Scientist: The target is the TnsA endonuclease N-terminal domain-containing protein from Achromobacter, and the binder is a 67-residue minibinder.

Target sequence: MAAEWSSNVRDIREQYPLDREVTQSIAHELQIAHPTYPGTHVATVMTVDFMLTVSTAQDADTLIAINAKADDEAEDPRSIEKLEIQRTYFERFEIDHHLVYRSNIPKAVVNNLVWIRDSGLTEGQVEERAGVYESLKDAMLDELSQLRPAVGSMSLAEYCAQFDDAHGQCRGAGLRVARMLLQARMLSTDLNVSVLAREPVTNFSPSLPVRSHIVARKA

Starting binder, our first parent sequence: SEELKKEFKRLIDELKELLRELESRGGGNPKIRQQIKDAIEYYEALINEKTLKELKKYVEEIRRRIQ

Here is the predicted structure of the unmutated complex.
């Protein structure tokens, strides 16, 4: 279990959705009532708490699904039924599935995922001009792909301040762009550090989109 | 140093209070609120003597704009 949080983890997706048609079929086969939205007969989209993309010794990426259990969570029969649907789901797609205690998830990773997720425009904020953030994202990706080791002592925050100056932006705009790129998985790094913004900028790599739709692999 | 960190915290707390004041007045200009939020994230990430000087100037500028 500790190995799933190691430096070979390339991506972490939270609350990853399962294919509802498949979970409904599984629930039917297991004779388990599929979860529904409160007050309706509409089946929910079931999720797994974390989906990890890990590098293997063969350089091929693999997926690992993780559900987090509260340390004091009761073994409720209904919760067991829902977990059985999920276990069967991942078994069919040959994806390892683990149930772990929430306290065993590194808090630094959780904090950094929240920090990345909060990069969206705030309520009431409007983009000054359509496409401004897309242009800044493209510029940052291009600049980061061309970084030399000599600039590697500079932190992400320090780089982003230079980016702000170079692109006529107010302080913090570049750091927000970096968070947007991390959220979109267009930039990757090791999340198991205390503060991402203080890590060397060379630790952040432009990346190709990670395949995270497990249903397509079985098709 | 501890004195540097204390002064940073004081100034960041003041920015957060100014942001709350803007928000309570019906929001004001959303662009300015976003700029202050972005600045807070930046200055919390970079605590040193150079950025302290920048932060002091920034807080004074925001104070003037809110008056």

Colleague: Everything here, structures and effects on binding alike, comes from a model's predictions; nothing has been measured in a laboratory.

Scientist: The first design makes three swaps near the end of the binder's helix 2 and in the loop after it: Y43A, A45M and L46M. What happens?

Colleague: Predicted binding is reduced, so the parent sequence stays. M45 gains packing on the target's W115, L175 and A197, and its backbone still hydrogen-bonds to the target's R198. But M46 keeps only A157 where L46 also covered E158, and A43 loses Y43's light touch on R171. Binder residue Q34 also lets go of the target's R176. The added bulk at 45 may disturb its surroundings, though three swaps together can't prove it.

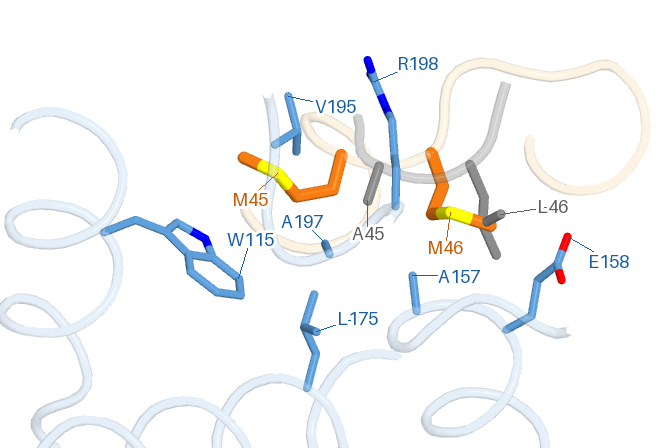
Close-up of A45M and L46M near the target's W115, A157, L175 and R198, with the old side chains gray, the new ones orange and the target's residues blue. Dashes in these pictures mark polar contacts in a single prediction; the text follows the consensus of the predictions, so the two can differ.

Scientist: From the same parent sequence, the next design has E41Y and E44N in helix 2, and I47F in the loop. How does it do?

Colleague: Predicted binding is essentially unchanged, and the swaps aren't kept. E41 hydrogen-bonds to the target's W115; Y41 instead packs on W115, D118 and R179 and hydrogen-bonds to D118. Tyrosine is both aromatic and polar, which may be why it can stand in here. At 44 the bond to the target's R198 comes from the binder's backbone, so it survives the swap. Residue 47 only grazes R198 either way.

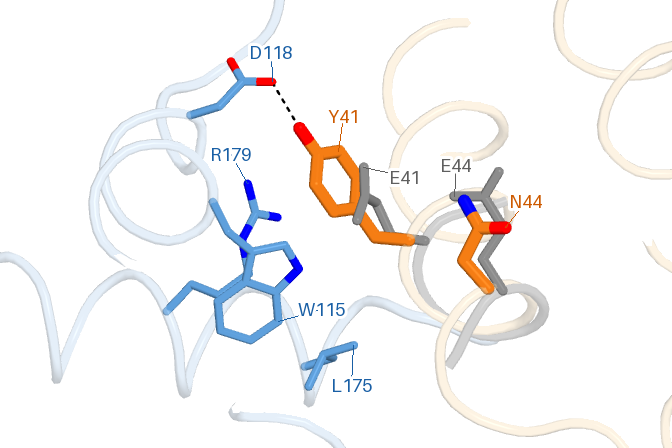
Close-up of E41Y and E44N with the target's W115, D118, L175 and R179.

Scientist: And D38S, E44A and A45W together, all in helix 2?

Colleague: That design is predicted to be very harmful. The model can't settle on how it docks, so there are no new contacts to read. In the parent sequence, D38 forms a salt bridge with the target's R176 and packs on G172. Serine carries no charge to pair with that arginine, which probably hurts, but the swaps at 44 and 45 may share the blame.

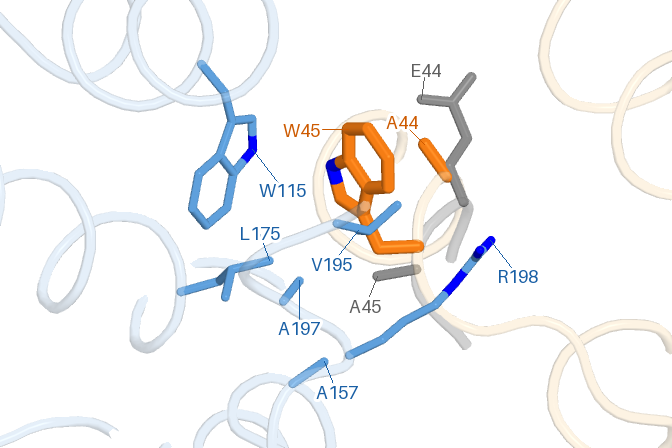
Close-up of A45W and E44A with the target's W115, A157, L175, A197 and R198.

Scientist: The next one pairs K37S with Y43Q, again in helix 2.

Colleague: It is computed to be unfavorable, and the parent sequence stands. The direct changes are small: K37 brushes the target's T122 while S37 brushes R176, and Q43 loses Y43's faint contact with R171. Q34 also loses its hydrogen bond to R176. Glutamine has no aromatic ring to lay against R171, which may matter, but these contacts don't fully explain the drop.

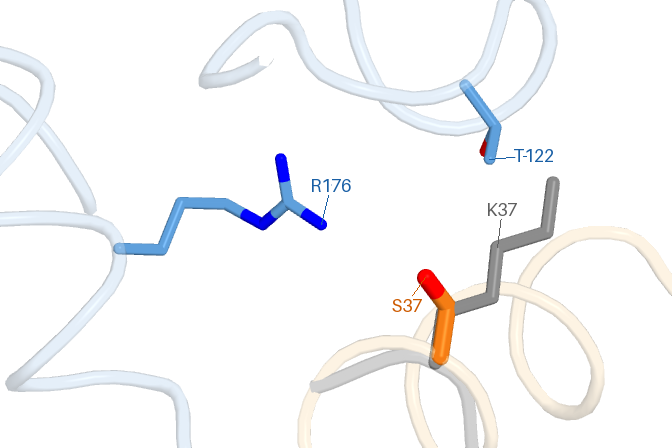
Close-up of K37S with the target's T122 and R176.

Scientist: What about Q34L in helix 2 with Y58F in helix 3?

Colleague: Predicted binding is improved, and both swaps are carried forward. Q34 hydrogen-bonds to the target's T122 and R176. L34 gives those bonds up and packs on L121 and R176 instead; a greasy side chain probably suits L121 better. Residue 58 has no steady contact with the target before or after, so any contribution from Y58F would have to be indirect.

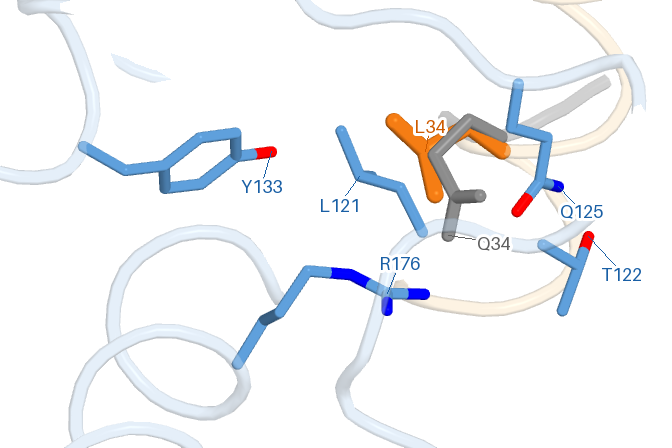
Close-up of Q34L with the target's L121, T122, Q125, Y133 and R176.

Scientist: Starting from that new parent sequence, the next design adds K31P at the start of helix 2, K37E further along it, and L46V in the loop.

Colleague: This one is predicted to be helpful, and all three swaps are kept. P31 gives up K31's salt bridge with the target's E128 but packs on V126, E127 and E128. E37 hydrogen-bonds to Q125 and forms a salt bridge with R176, where K37 only skimmed the surface. V46 still packs on A157 and E158. Replacing a positive charge with a negative one near R176 is a likely gain, though the design doesn't isolate it.

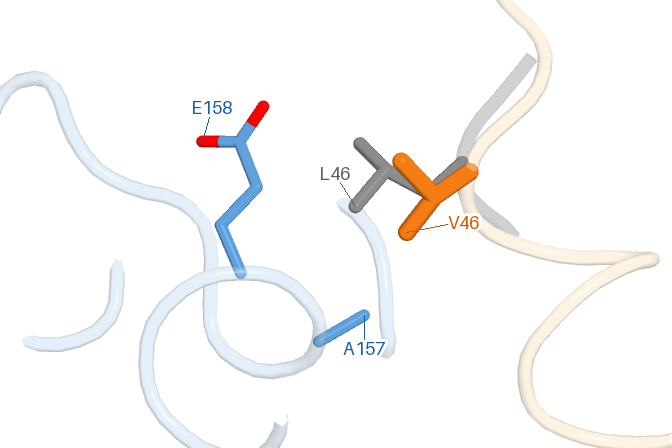
Close-up of L46V with the target's A157 and E158.

Scientist: Now K6R and E7Q in helix 1, with T51S in helix 3, on the updated parent sequence.

Colleague: The trio is predicted to be harmless, with no real gain, so it isn't adopted. None of these positions has a steady contact with the target, before or after. Mild swaps away from the interface probably leave it alone.

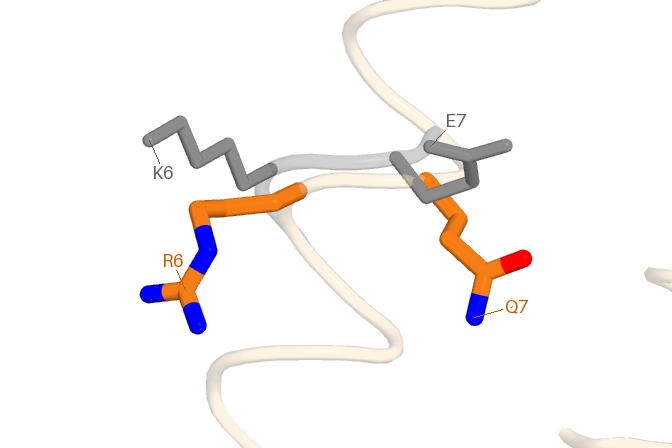
Close-up of K6R and E7Q, with no target residue near enough to be drawn.

Scientist: Next, L34F and Y42R in helix 2, with I47Y in the loop.

Colleague: Predicted binding is greatly reduced, and the model finds no docking it trusts. In the parent sequence, L34 packs on the target's L121 and Y133, while Y42 packs on A157, A161 and R171. An arginine at 42 would bring positive charge toward the target's R171, a plausible source of repulsion, but L34F and I47Y can't be cleared.

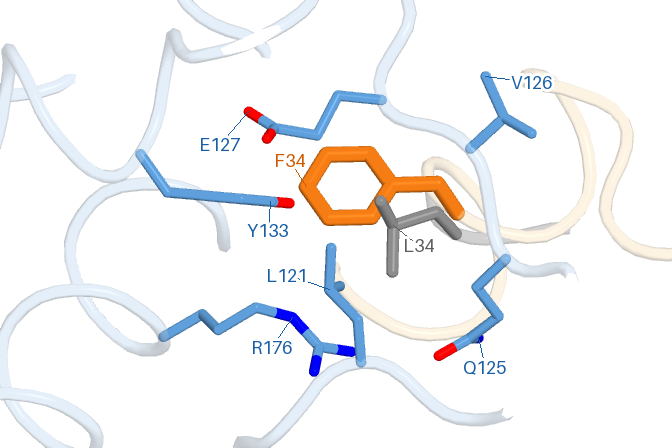
Close-up of L34F, laid onto the earlier design's pose, with the target's L121, Q125, Y133 and R176.

Scientist: L34I with E41L, both in helix 2?

Colleague: It is computed to be strongly unfavorable, so neither swap stays. I34 packs on the target's Q125 rather than on L121 and Y133. L41 packs on W115 and R179 but loses E41's hydrogen bond to W115. Leucine has no polar group to replace that bond, which may be part of the cost.

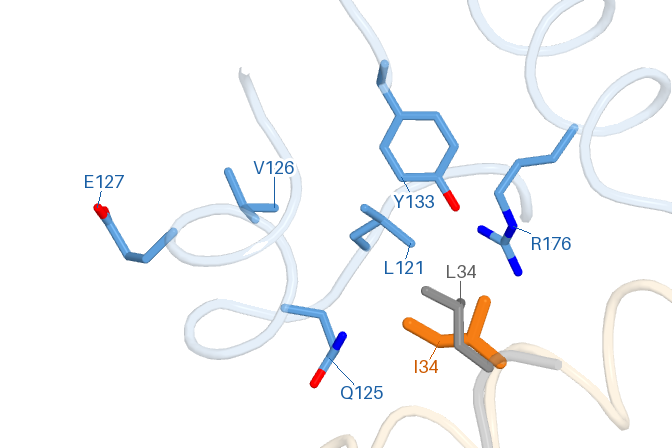
Close-up of L34I with the target's L121, Q125, V126, Y133 and R176.

Scientist: Then A39G, E44Y and A45N, still in helix 2.

Colleague: Predicted binding is reduced, and the parent sequence holds. N45 actually gains packing on the target's A197 and R198, and hydrogen-bonds to R198. Y44 keeps its backbone bond to R198, and G39 still just touches R171. Y42, however, loses A157. Glycine tends to loosen a helix, which might contribute, but the contacts alone don't settle it.

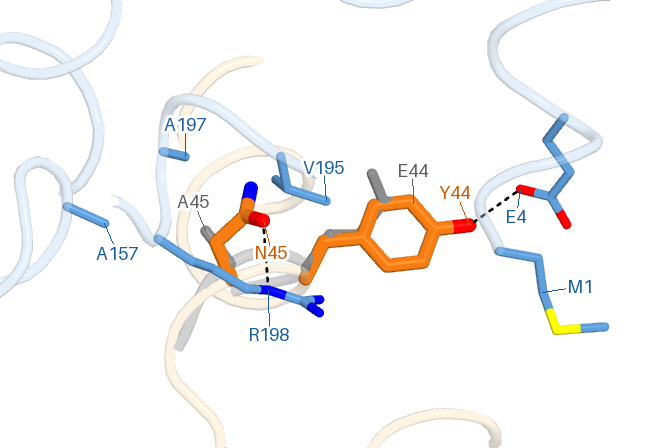
Close-up of A45N and E44Y with the target's A157, V195, A197 and R198.

Scientist: L34H, Y42H and E44K?

Colleague: Predicted binding is about the same, so nothing is carried over. H34 trades packing on the target's L121 and Y133 for packing and a hydrogen bond at Q125. H42 keeps R171 but loses A157 and A161, and binder residue E54 loses its salt bridge with R171. K44 keeps the backbone bond to R198. The new polar contact at Q125 may offset some of the losses.

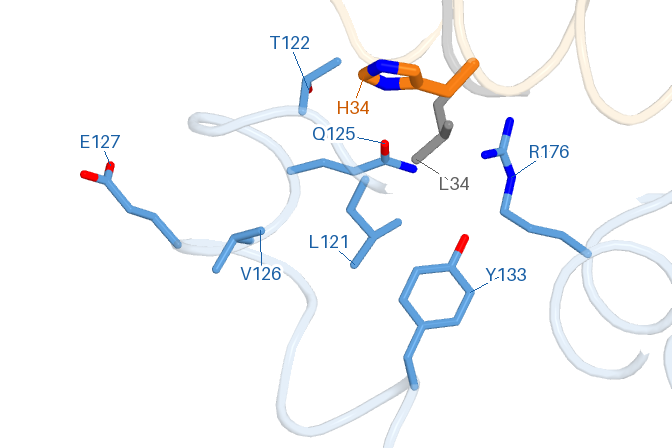
Close-up of L34H with the target's L121, Q125, Y133 and R176.

Scientist: D38G, E41V and Y43E?

Colleague: This combination is predicted to be severely harmful, and again there is no trustworthy docking. In the parent sequence, D38 pairs with the target's R176 and hydrogen-bonds to Y133, E41 hydrogen-bonds to W115, and Y43 packs on R171. Glycine can't supply D38's charge, a probable part of the failure.

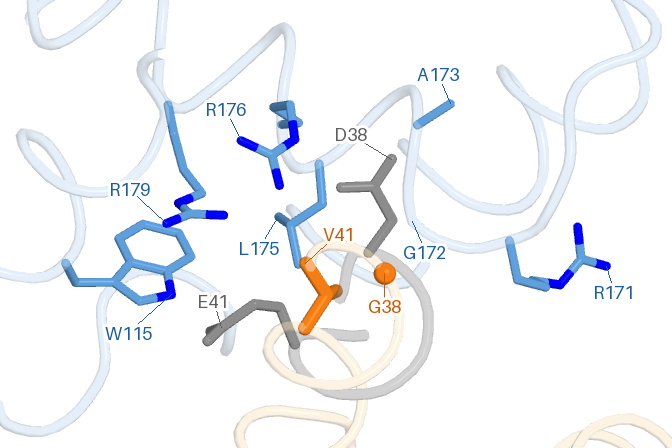
Close-up of D38G and E41V, laid onto the earlier design's pose, with the target's W115, G172, R176 and R179.

Scientist: E37W, A39D and Y42F?

Colleague: Predicted binding falls steeply, with the docking left unresolved. E37 normally reaches the target's Q125 and R176, and tryptophan has no negative charge to offer that arginine. That is a reasonable suspicion, but A39D and Y42F came along with it.

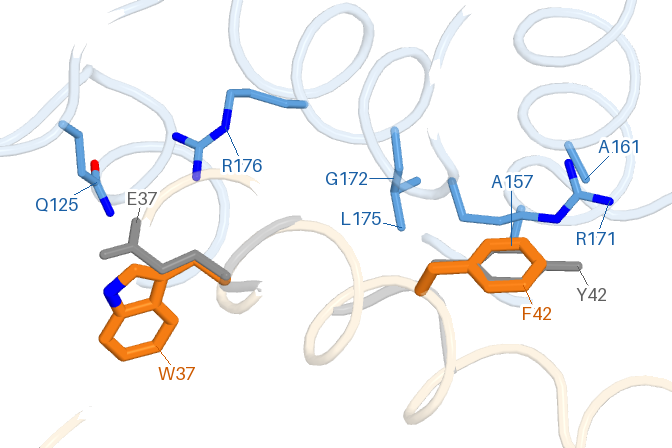
Close-up of Y42F and E37W with the target's Q125, A157, A161, R171 and R176.

Scientist: E41R and Y43W in helix 2, plus E54D in helix 3?

Colleague: The design is computed to be highly unfavorable. R41 forms a salt bridge with the target's D118 but crowds R179, which carries the same charge; that repulsion may hurt. W43 still packs on R171, while D54 loses E54's salt bridge with R171. Elsewhere, the backbone bond from 44 to R198 disappears, as does V46's packing on A157.

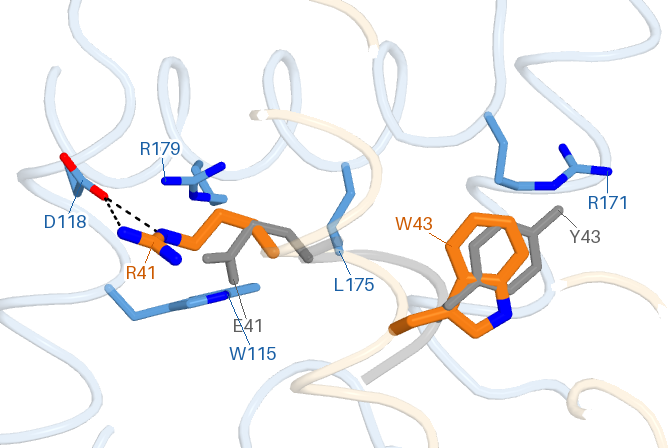
Close-up of E41R and Y43W with the target's W115, D118, R171 and R179.

Scientist: L34Q, A45M and E54Y?

Colleague: Predicted binding is sharply reduced, and the parent sequence remains. Q34 hydrogen-bonds to the target's Y133 but no longer packs on L121. M45 packs on W115, V195 and A197 and keeps its backbone bond to R198. Y54 touches nothing steadily; without glutamate's charge, it can't pair with R171, a likely contributor.

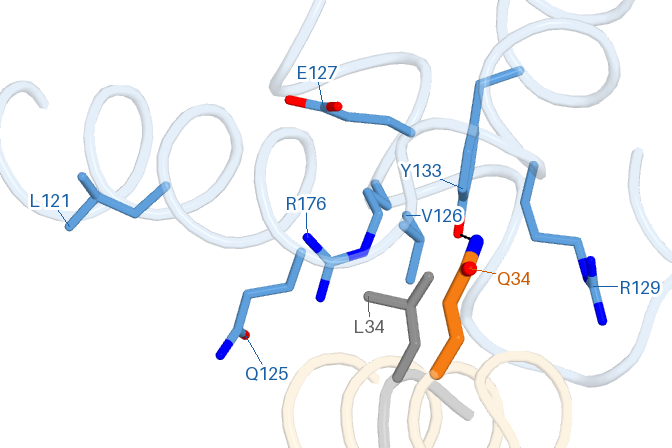
Close-up of L34Q with the target's L121, Q125, Y133 and R176.

Scientist: And Q35Y, Y42M and Y43W, side by side in helix 2?

Colleague: It is predicted to be extremely harmful, so none is retained. Y35 still packs on the target's C170 but loses Q35's hydrogen bond to E128. M42 packs on R171 and G172 but leaves A157 and A161, while W43 keeps R171. E37's salt bridge with R176 and A45's backbone bond to R198 also go. Methionine lacks an aromatic ring to set against R171, perhaps one cost among several.

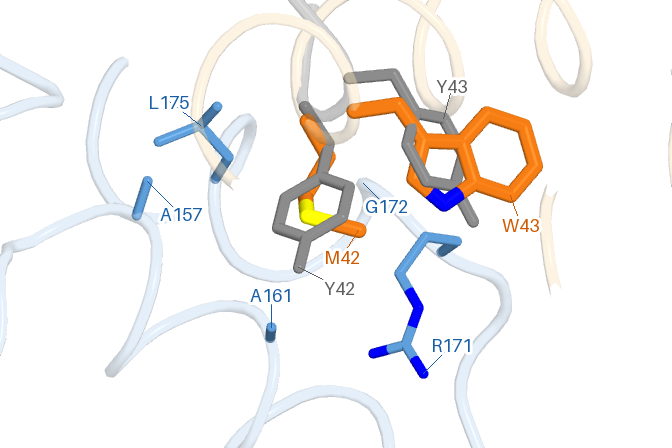
Close-up of Y42M and Y43W with the target's A157, A161, R171 and G172.

Scientist: So which sequence ends up best?

Colleague: The parent sequence carrying K31P, Q34L, K37E, L46V and Y58F, with predicted binding far better than the starting binder's.

Final sequence: SEELKKEFKRLIDELKELLRELESRGGGNPPIRLQIEDAIEYYEAVINEKTLKELKKFVEEIRRRIQ

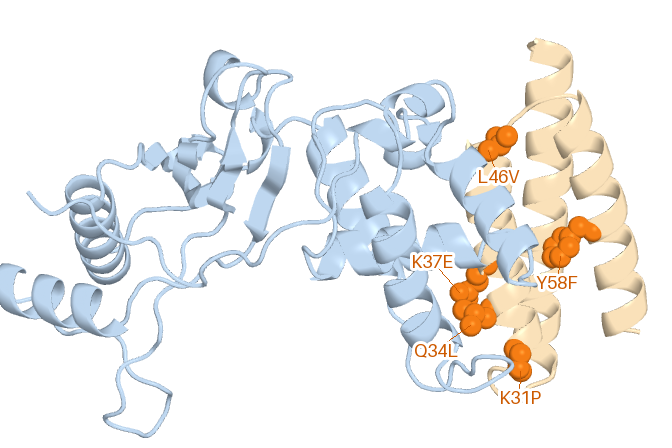
The whole final complex, with the target pale blue, the binder pale orange and the side chains that differ from the start shown as orange spheres.

Scientist: What does this target want from a binder?

Colleague: The predictions favor a helix 2 that brings negative charge to the target's arginines. Keep aspartate at 38 and glutamate at 37 for R176, and glutamate at 54 for R171. At 41, glutamate looks safest: tyrosine was neutral in an earlier parent sequence, while leucine, valine and arginine all appeared in designs that did far worse.

Leucine is favored at 34, against L121 and Y133; histidine was neutral in company, but phenylalanine, isoleucine and glutamine sat in poor designs. Keep tyrosine at 42 and 43, beside R171. Histidine at 42 was tolerated in one combination, but no replacement at 43 came through well.

Use a compact greasy residue such as valine at 46, and proline at 31. Leave alanine at 45, since larger side chains there came only in losing designs, even when they gained contacts. At 44, the bond to R198 comes from the backbone, so the side chain seems freer.

Avoid adding positive charge near R171 or R179. Most swaps came in groups, so treat these as leanings, not proof.